Designing a nanobody against the CNA-B domain of serine-aspartate repeat-containing protein I

A tyrosine, with a ring that can pack against a partner and a hydroxyl that can form hydrogen bonds, sits in one strand of the target. That target is the CNA-B domain of serine-aspartate repeat-containing protein I from Staphylococcus saprophyticus. The binder is a nanobody of 123 residues, whose binding loops are called CDR1, CDR2 and CDR3.

Target sequence: TYNLGDYVWLDKNKDGIQNDDEKGISGVYVILKDSNNKELQRATTDDTGRYQFNNLQNGTYNVEFVIPNNYTPSPSNTIDNDTIDSDGQKDGDSNVVVAKGTINNADNMTVDTGFYETP

Starting nanobody: QVQLVETGGGLVQPGGSLRLSCTASGFTLRYHFMYWVRQAPGKGLEWLSEIFSNYGLISYADSVKGRFTISRDNAKNTLYLQMNSLQPDDTAVYFCAKDRPGIGTPPGEYAYWGQGTQVTVSS

A model of the two together, with the target as the first chain:
């Protein structure tokens, strides 16, 4: 079995690109679903903005990041993979940003997303 | 310290309604998924509903969909479950619950529970 993660960051310059000096966002709920959109696991980011799902088989997963209060999703994530899309909705209190993560005989610690503070 | 206190249970006739309340202390309800679960006599825990906000990310078990409504009042730090069209097989102890942040876990693993409130549906 393998692990999937890794990081939710504060996108200070609102460019959608994770920079070395950008901090993690703590307490963000992350929901892991299988390819049929069935919830498998749920996590929250730690004090450094990191999250992890354990005990995964090979396959493609949907990773949903619950949009935190007073945050807006960054532009599409171009760093890790193509699964953070711009249609993560922010309307009122809640919506999710969806990313895909693939496990293929190795851990996948590259599923990251960013948010910036809503003006 | 985290504390959850359920109230509002009681005896009700079939077809009746009750509104359960769960008052939270030691944390702010607004930032967490909150849950209602129940345990009928001789049975395991049954997940009923979850909520992140009154306007989104609300789910119900098929057994209660259309009859139960979860909501919350962030100013009072209180979670609610409105139960309508109650039937005898809704008889159970009802708990509100909060998850535990951290490394990923399967659904239904809760870190904090209330004491529960008894709901009895009987003619």
């Amino acid at each position: 079995t393998y692990n999937l993660g890794d990081y939710v960051w504060l996108d200070k310059n609102k460019d959608g690109i994770q920079n070395d000096d950008e901090k993690g966002i703590s307490g963000v709920y992350v929901i892991l679903k299988d390819s049929n959109n069935k919830e498998l696991q749920r996590a929250t980011t730690d004090d450094t903005g990191r999250y992890q799902f354990n005990n995964l088989q090979n396959g493609t997963y949907n990773v949903e990041f619950v949009i935190p209060n007073n945050y807006t999703p960054s532009p599409s994530n171009t760093i890790d993979n193509d699964t953070i899309d711009s249609d993560g909705q922010k309307d009122g209190d809640s919506n999710v940003v969806v990313a895909k993560g693939t496990i293929n005989n190795a851990d996948n610690m590259t599923v990251d997303t960013g948010f910036y503070e809503t003006p | 310290q985290v504390q959850l206190v359920e109230t509002g249970g009681g005896l009700v006739q079939p077809g009746g309604s009750l509104r359960l309340s769960c008052t939270a202390s030691g944390f702010t309800l607004r930032y967490h998924f909150m849950y209602w679960v129940r345990q009928a006599p001789g049975k395991g825990l049954e997940w009923l509903s979850e909520i992140f906000s009154n306007y989104g990310l609300i789910s119900y078990a098929d057994s209660v969909k259309g009859r139960f409504t979860i909501s919350r009042d962030n100013a009072k730090n209180t979670l609610y479950l409105q139960m309508n069209s109650l039937q005898p097989d809704d008889t159970a102890v009802y708990f509100c619950a909060k998850d535990r942040p951290g490394i990923g876990t399967p659904p239904g693993e809760y870190a904090y529970w209330g004491q529960g409130t008894q709901v009895t549906v009987s003619s």

Every structure and every change in binding described here is a computed prediction, and none has been checked by measurement. Residues are numbered sequentially along each chain, not by an antibody scheme. Each candidate makes one or more substitutions in the current lead, the best binder so far, which at first is the starting nanobody.

1. Is Ile103His, in CDR3, predicted to enhance affinity, reduce it or leave it alone? It is predicted to reduce it. A branched hydrophobic side chain gives way to a more polar ring. Neither this candidate nor the starting nanobody can be placed reliably on the target, so no contact explains the loss. Ile103 stays.

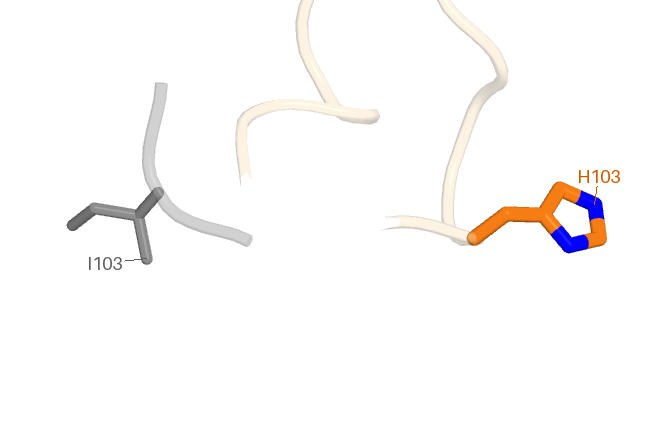
Ile103His is shown with the old binder laid onto the new pose, the old side chain gray and the new one orange; target residues, blue in close-ups, are too distant to be drawn here. Dashes in these pictures mark polar contacts in a single prediction; the discussion ignores those that don't recur across predictions.

2. Do Phe33Arg in CDR1, Tyr55Trp in CDR2, and Ile103Ser and Gly104Gln in CDR3 give the target a stronger partner than the current lead? No, a weaker one is predicted. The set adds a positive charge, enlarges an aromatic ring and makes part of CDR3 more polar. With no dependable pose before or after, the loss cannot be traced to a contact or to any one substitution. None is kept.

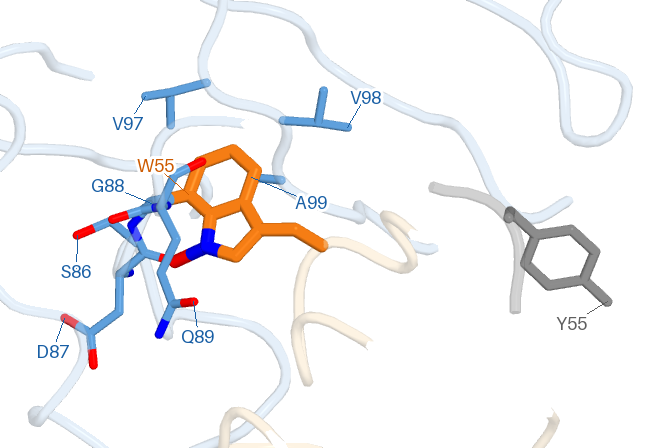
Tyr55Trp is shown with the old binder laid onto the new pose, near target residues Ser86 to Gln89 and Val97 to Ala99.

3. Were the binder to carry Thr105Ser in CDR3, how would it fare? Its predicted binding is about on par with the current lead. Serine keeps the hydroxyl of threonine and drops the methyl group, which suggests that the methyl matters little in this background. The binder's placement remains uncertain, and Thr105 is retained.

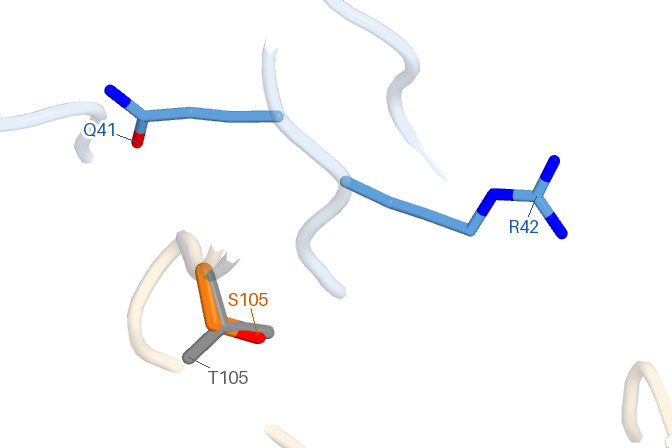
Thr105Ser is shown beside target Gln41 and Arg42.

4. What would you expect from Arg30Ser and Tyr31Ile in CDR1, Gly56Asp in CDR2 and Pro107Asp in CDR3? Expect weaker binding. The loops become more negative, lose an aromatic ring and give up a glycine and a proline, both of which influence backbone shape. Again there is no trustworthy pose to show which change matters, and the starting nobody-altered sequence remains the current lead.

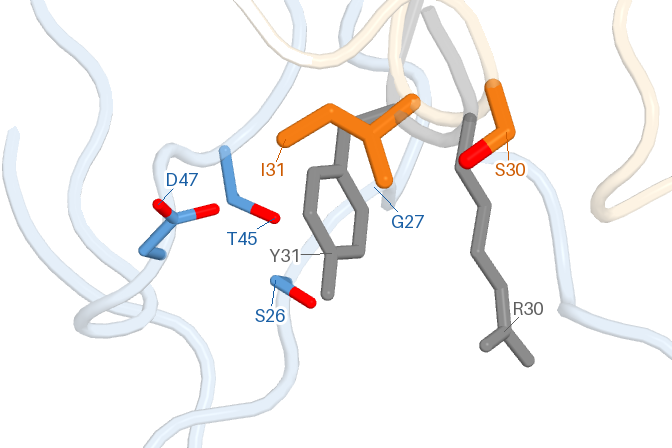
Tyr31Ile and Arg30Ser are shown with the old binder laid onto the new pose, near target Ser26, Gly27, Thr45 and Asp47.

5. If Gly104Gln were the only difference from the current lead, would binding remain the same? No, it is predicted to decrease. Glycine allows backbone turns that other residues resist, and CDR3 may need that freedom here. This fits candidate 2, which also carries the substitution, but there are no reliable contacts to support the inference. Gly104 stays.

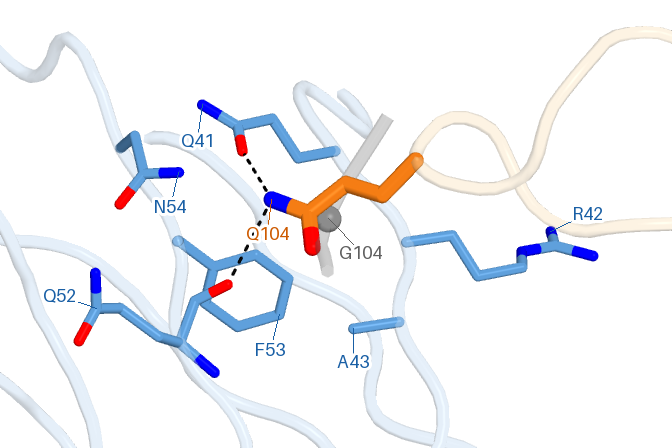
Gly104Gln is shown with target residues Gln41 to Ala43 and Gln52 to Asn54.

6. How would you categorise Phe33Pro in CDR1: affinity-enhancing, affinity-reducing or neutral? It is predicted to be affinity-enhancing. The binder now takes a credible pose, with its Pro33 resting against target Tyr29 and Thr44, both in strands. The compact proline ring may fit where phenylalanine, or the long arginine of candidate 2, does not, and it may also stiffen the loop. This candidate becomes the current lead.

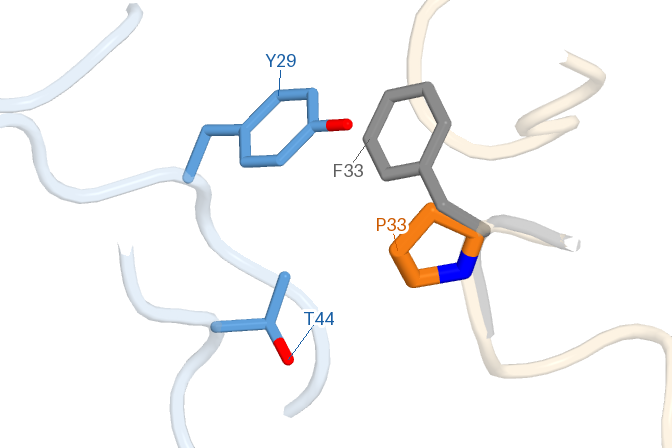
Phe33Pro is shown with the old binder laid onto the new pose, beside target Tyr29 and Thr44.

7. Does the target gain a stronger partner from Pro33Phe in CDR1 together with Thr105Pro, Pro106Tyr and Tyr110Phe in CDR3? No, a far weaker one is predicted. In the current lead, binder Pro33 meets target Tyr29 and Thr44, and binder Thr105 forms a backbone-to-backbone hydrogen bond with target Arg42. Binder Pro106 only grazes target Leu40 and Gln41, while binder Tyr110 makes no lasting contact. The candidate has no reliable pose. Undoing Phe33Pro plausibly contributes, and a proline at 105 has no backbone hydrogen to donate, but these effects cannot be separated. The set is dropped.

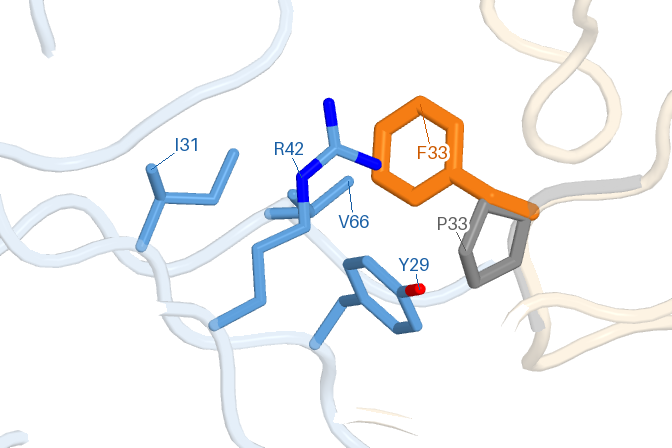
Pro33Phe is shown with the old binder laid onto the new pose, near target Tyr29, Ile31, Arg42 and Val66.

8. Were the binder to carry Pro107Leu in CDR3, how would it compare with the current lead? It is predicted to bind far worse. Binder Pro107 lies against Glu39 in a target loop, and with leucine the whole pose becomes uncertain. In this sequence, CDR3 may depend on the restraint that proline places on its backbone. The current lead is unchanged.

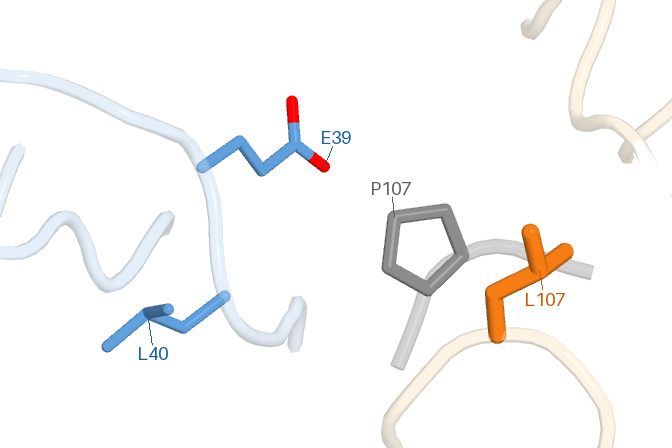
Pro107Leu is shown beside target Glu39 and Leu40.

9. What would you expect if Glu50Leu were applied to CDR2? Expect much weaker binding. Binder Glu50 forms a hydrogen bond with target Tyr29, and a carboxylate is a natural acceptor for a tyrosine hydroxyl. The leucine side chain cannot make such a bond, which probably helps explain why the candidate has no dependable pose. Glu50 stays.

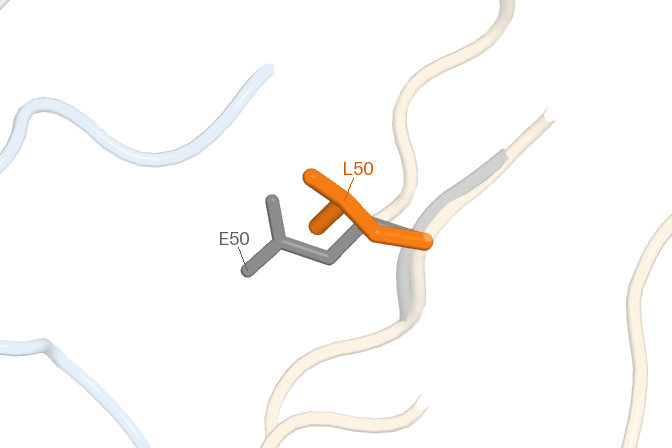
Glu50Leu is shown with the old binder laid onto the new pose and no target residue near enough to draw.

10. If Thr28Ser and His32Asp in CDR1 and Arg100Glu and Pro107Leu in CDR3 were the only differences, would binding remain the same? No, it is predicted to increase. Binder positions 28, 32 and 100 make no persistent contact before or after. Binder Leu107 lies against target Arg42, where the proline had met target Glu39, and binder Pro106 now settles against target Gln41. Since Pro107Leu alone does badly in candidate 8, its effect evidently depends on its companions. They make the binder more negative and might reshape the loops or suit the positive target Arg42, but none can take individual credit. All four enter the current lead.

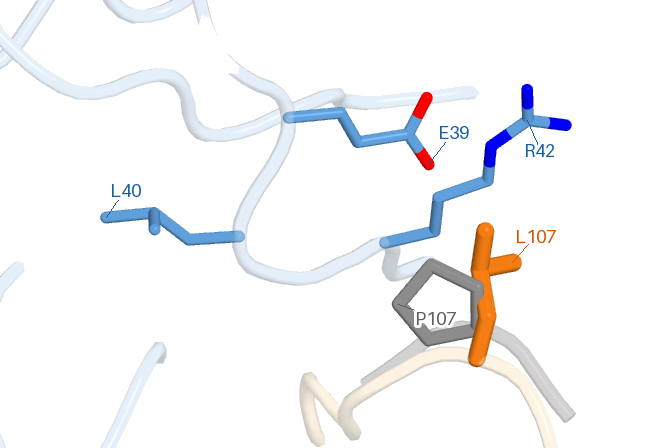
Pro107Leu is shown with target Glu39, Leu40 and Arg42.

11. Do Tyr55Ile in CDR2 and Gly102Ile, Gly104Thr and Thr105Asp in CDR3 enhance affinity, reduce it or leave it alone? They are predicted to reduce it greatly. In the current lead, binder Tyr55 hydrogen-bonds to the backbone of target Tyr29 and Val66, and nestles against both and against target Pro68. CDR3 bonds backbone to backbone, through Gly102 to target Thr44 and Gln52, Gly104 to target Gln52, and Thr105 to target Arg42. The candidate cannot be placed reliably. Isoleucine lacks the ring and hydroxyl of tyrosine, and branched residues in place of the glycines may distort the backbone pairing. Either could contribute, and nothing is carried forward.

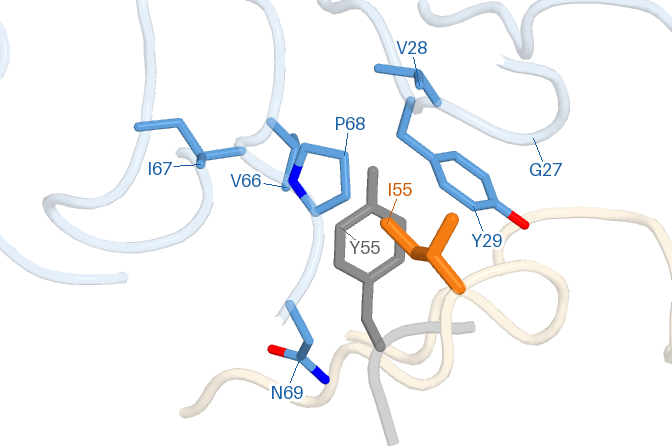
Tyr55Ile is shown with target residues Gly27 to Tyr29 and Val66 to Asn69.

12. Does Leu107His in CDR3 give the target a stronger partner than the current lead? No, the prediction is a weaker one. Histidine still touches target Arg42, as leucine does, but the binder adopts a different pose. Leucine may suit the hydrocarbon stretch of the arginine side chain better than a polar ring does, though the contact alone does not explain the loss. Leu107 is kept.

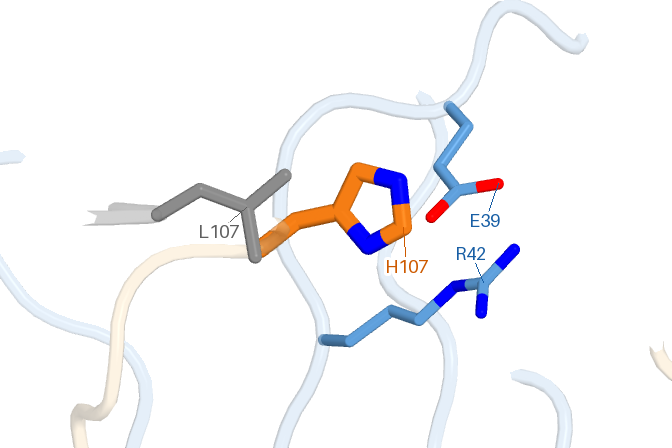
Leu107His is shown beside target Glu39 and Arg42.

13. How would a binder carrying Phe52Ile and Asn54Met in CDR2 and Pro101Asn and Thr105Gln in CDR3 fare? It is predicted to bind far worse than the current lead. Beforehand, binder Phe52 rests on target Tyr29 and Thr44, and binder Asn54 hydrogen-bonds to the backbone of target Gly27. Binder Pro101 meets target Asp46, and binder Thr105 pairs with the backbone of target Arg42. Afterwards, no credible pose remains. The loss of an aromatic face, a hydrogen-bonding amide or a rigid loop residue could each matter, but none is tested alone. The set is discarded.

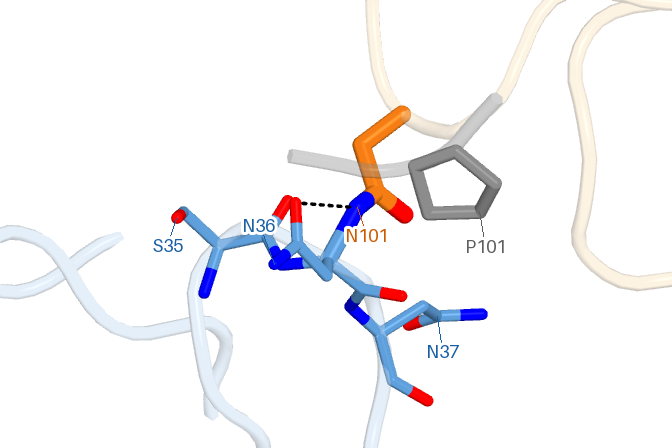
Pro101Asn is shown with the old binder laid onto the new pose, near target Ser35, Asn36 and Asn37.

14. What would you expect from Pro106Leu in CDR3? Expect roughly unchanged binding. Both proline and leucine lie against target Gln41, which suggests that either nonpolar side chain can supply this contact and that the proline ring is not essential here. With no gain, the current lead keeps Pro106.

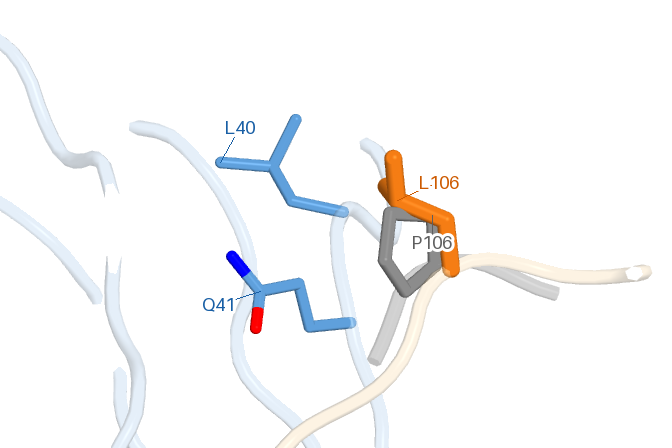
Pro106Leu is shown beside target Leu40 and Gln41.

15. If Asp99Asn in CDR3 were the only difference from the current lead, would binding remain the same? No, it is computed to increase. Neither residue at binder position 99 holds a steady contact with the target, yet binder Phe52 gains a contact with target Gly27. Asparagine removes a negative charge while keeping nearly the same shape, so the benefit may be indirect, perhaps through the way the loops settle. The substitution is kept.

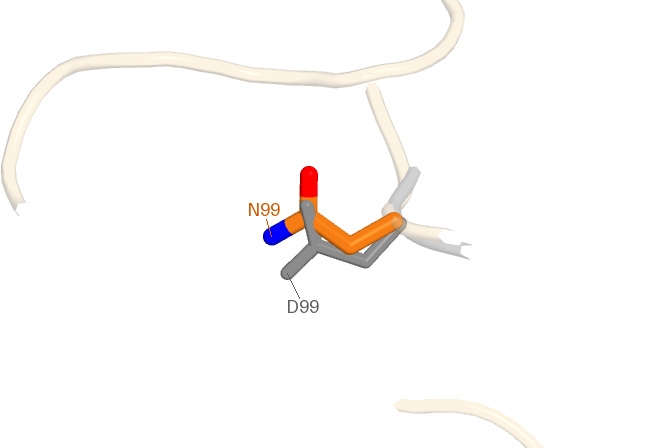
Asp99Asn is shown with no target residue near enough to draw.

Candidate 15 is the best design overall, carrying Thr28Ser, His32Asp, Phe33Pro, Asp99Asn, Arg100Glu and Pro107Leu. It is predicted to bind far better than the starting nanobody, although confidence in its modelled interface is only moderate.

Final nanobody: QVQLVETGGGLVQPGGSLRLSCTASGFSLRYDPMYWVRQAPGKGLEWLSEIFSNYGLISYADSVKGRFTISRDNAKNTLYLQMNSLQPDDTAVYFCAKNEPGIGTPLGEYAYWGQGTQVTVSS

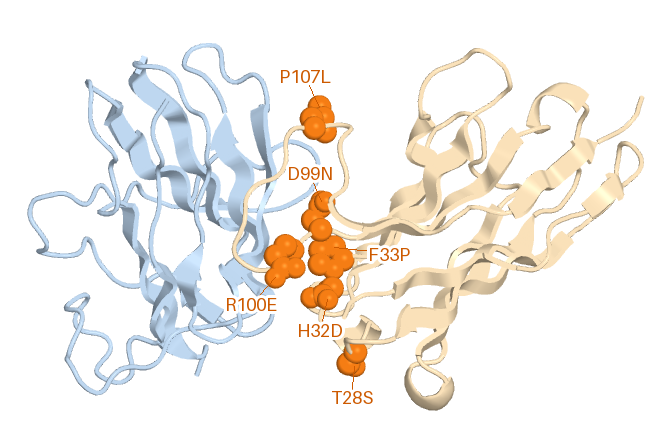
The whole final complex is shown with the target pale blue, the binder pale orange and the side chains that differ from the start as orange spheres.

The predictions favor a binder that surrounds target Tyr29. On the binder, that means a compact proline at 33 and an aromatic Phe52 for packing, with Tyr35 and Glu50 as hydrogen-bond partners. Binder Asn54 and Tyr55 add polar groups that reach the target backbone, and Tyr55 extends the packing to target Val66 and Pro68. Only Pro33 and Glu50 among these are tested singly, so the case for the others rests on modelled contacts or grouped substitutions.

In CDR3, the predictions favor keeping Gly102, Gly104 and Thr105, whose backbones pair with the target at Thr44, Gln52 and Arg42. Nonpolar binder residues flank them: Pro101 against target Asp46, proline or leucine at 106 against target Gln41, and Leu107, which in the final model lies against target Glu39. Away from direct contact, neutral asparagine is preferred to aspartate at binder position 99. The predictions argue against a bulky residue at binder position 33, a hydrophobic replacement for Glu50, side chains on those CDR3 glycines, histidine at 103 or 107, and leucine at 107 without the substitutions that accompany it in candidate 10.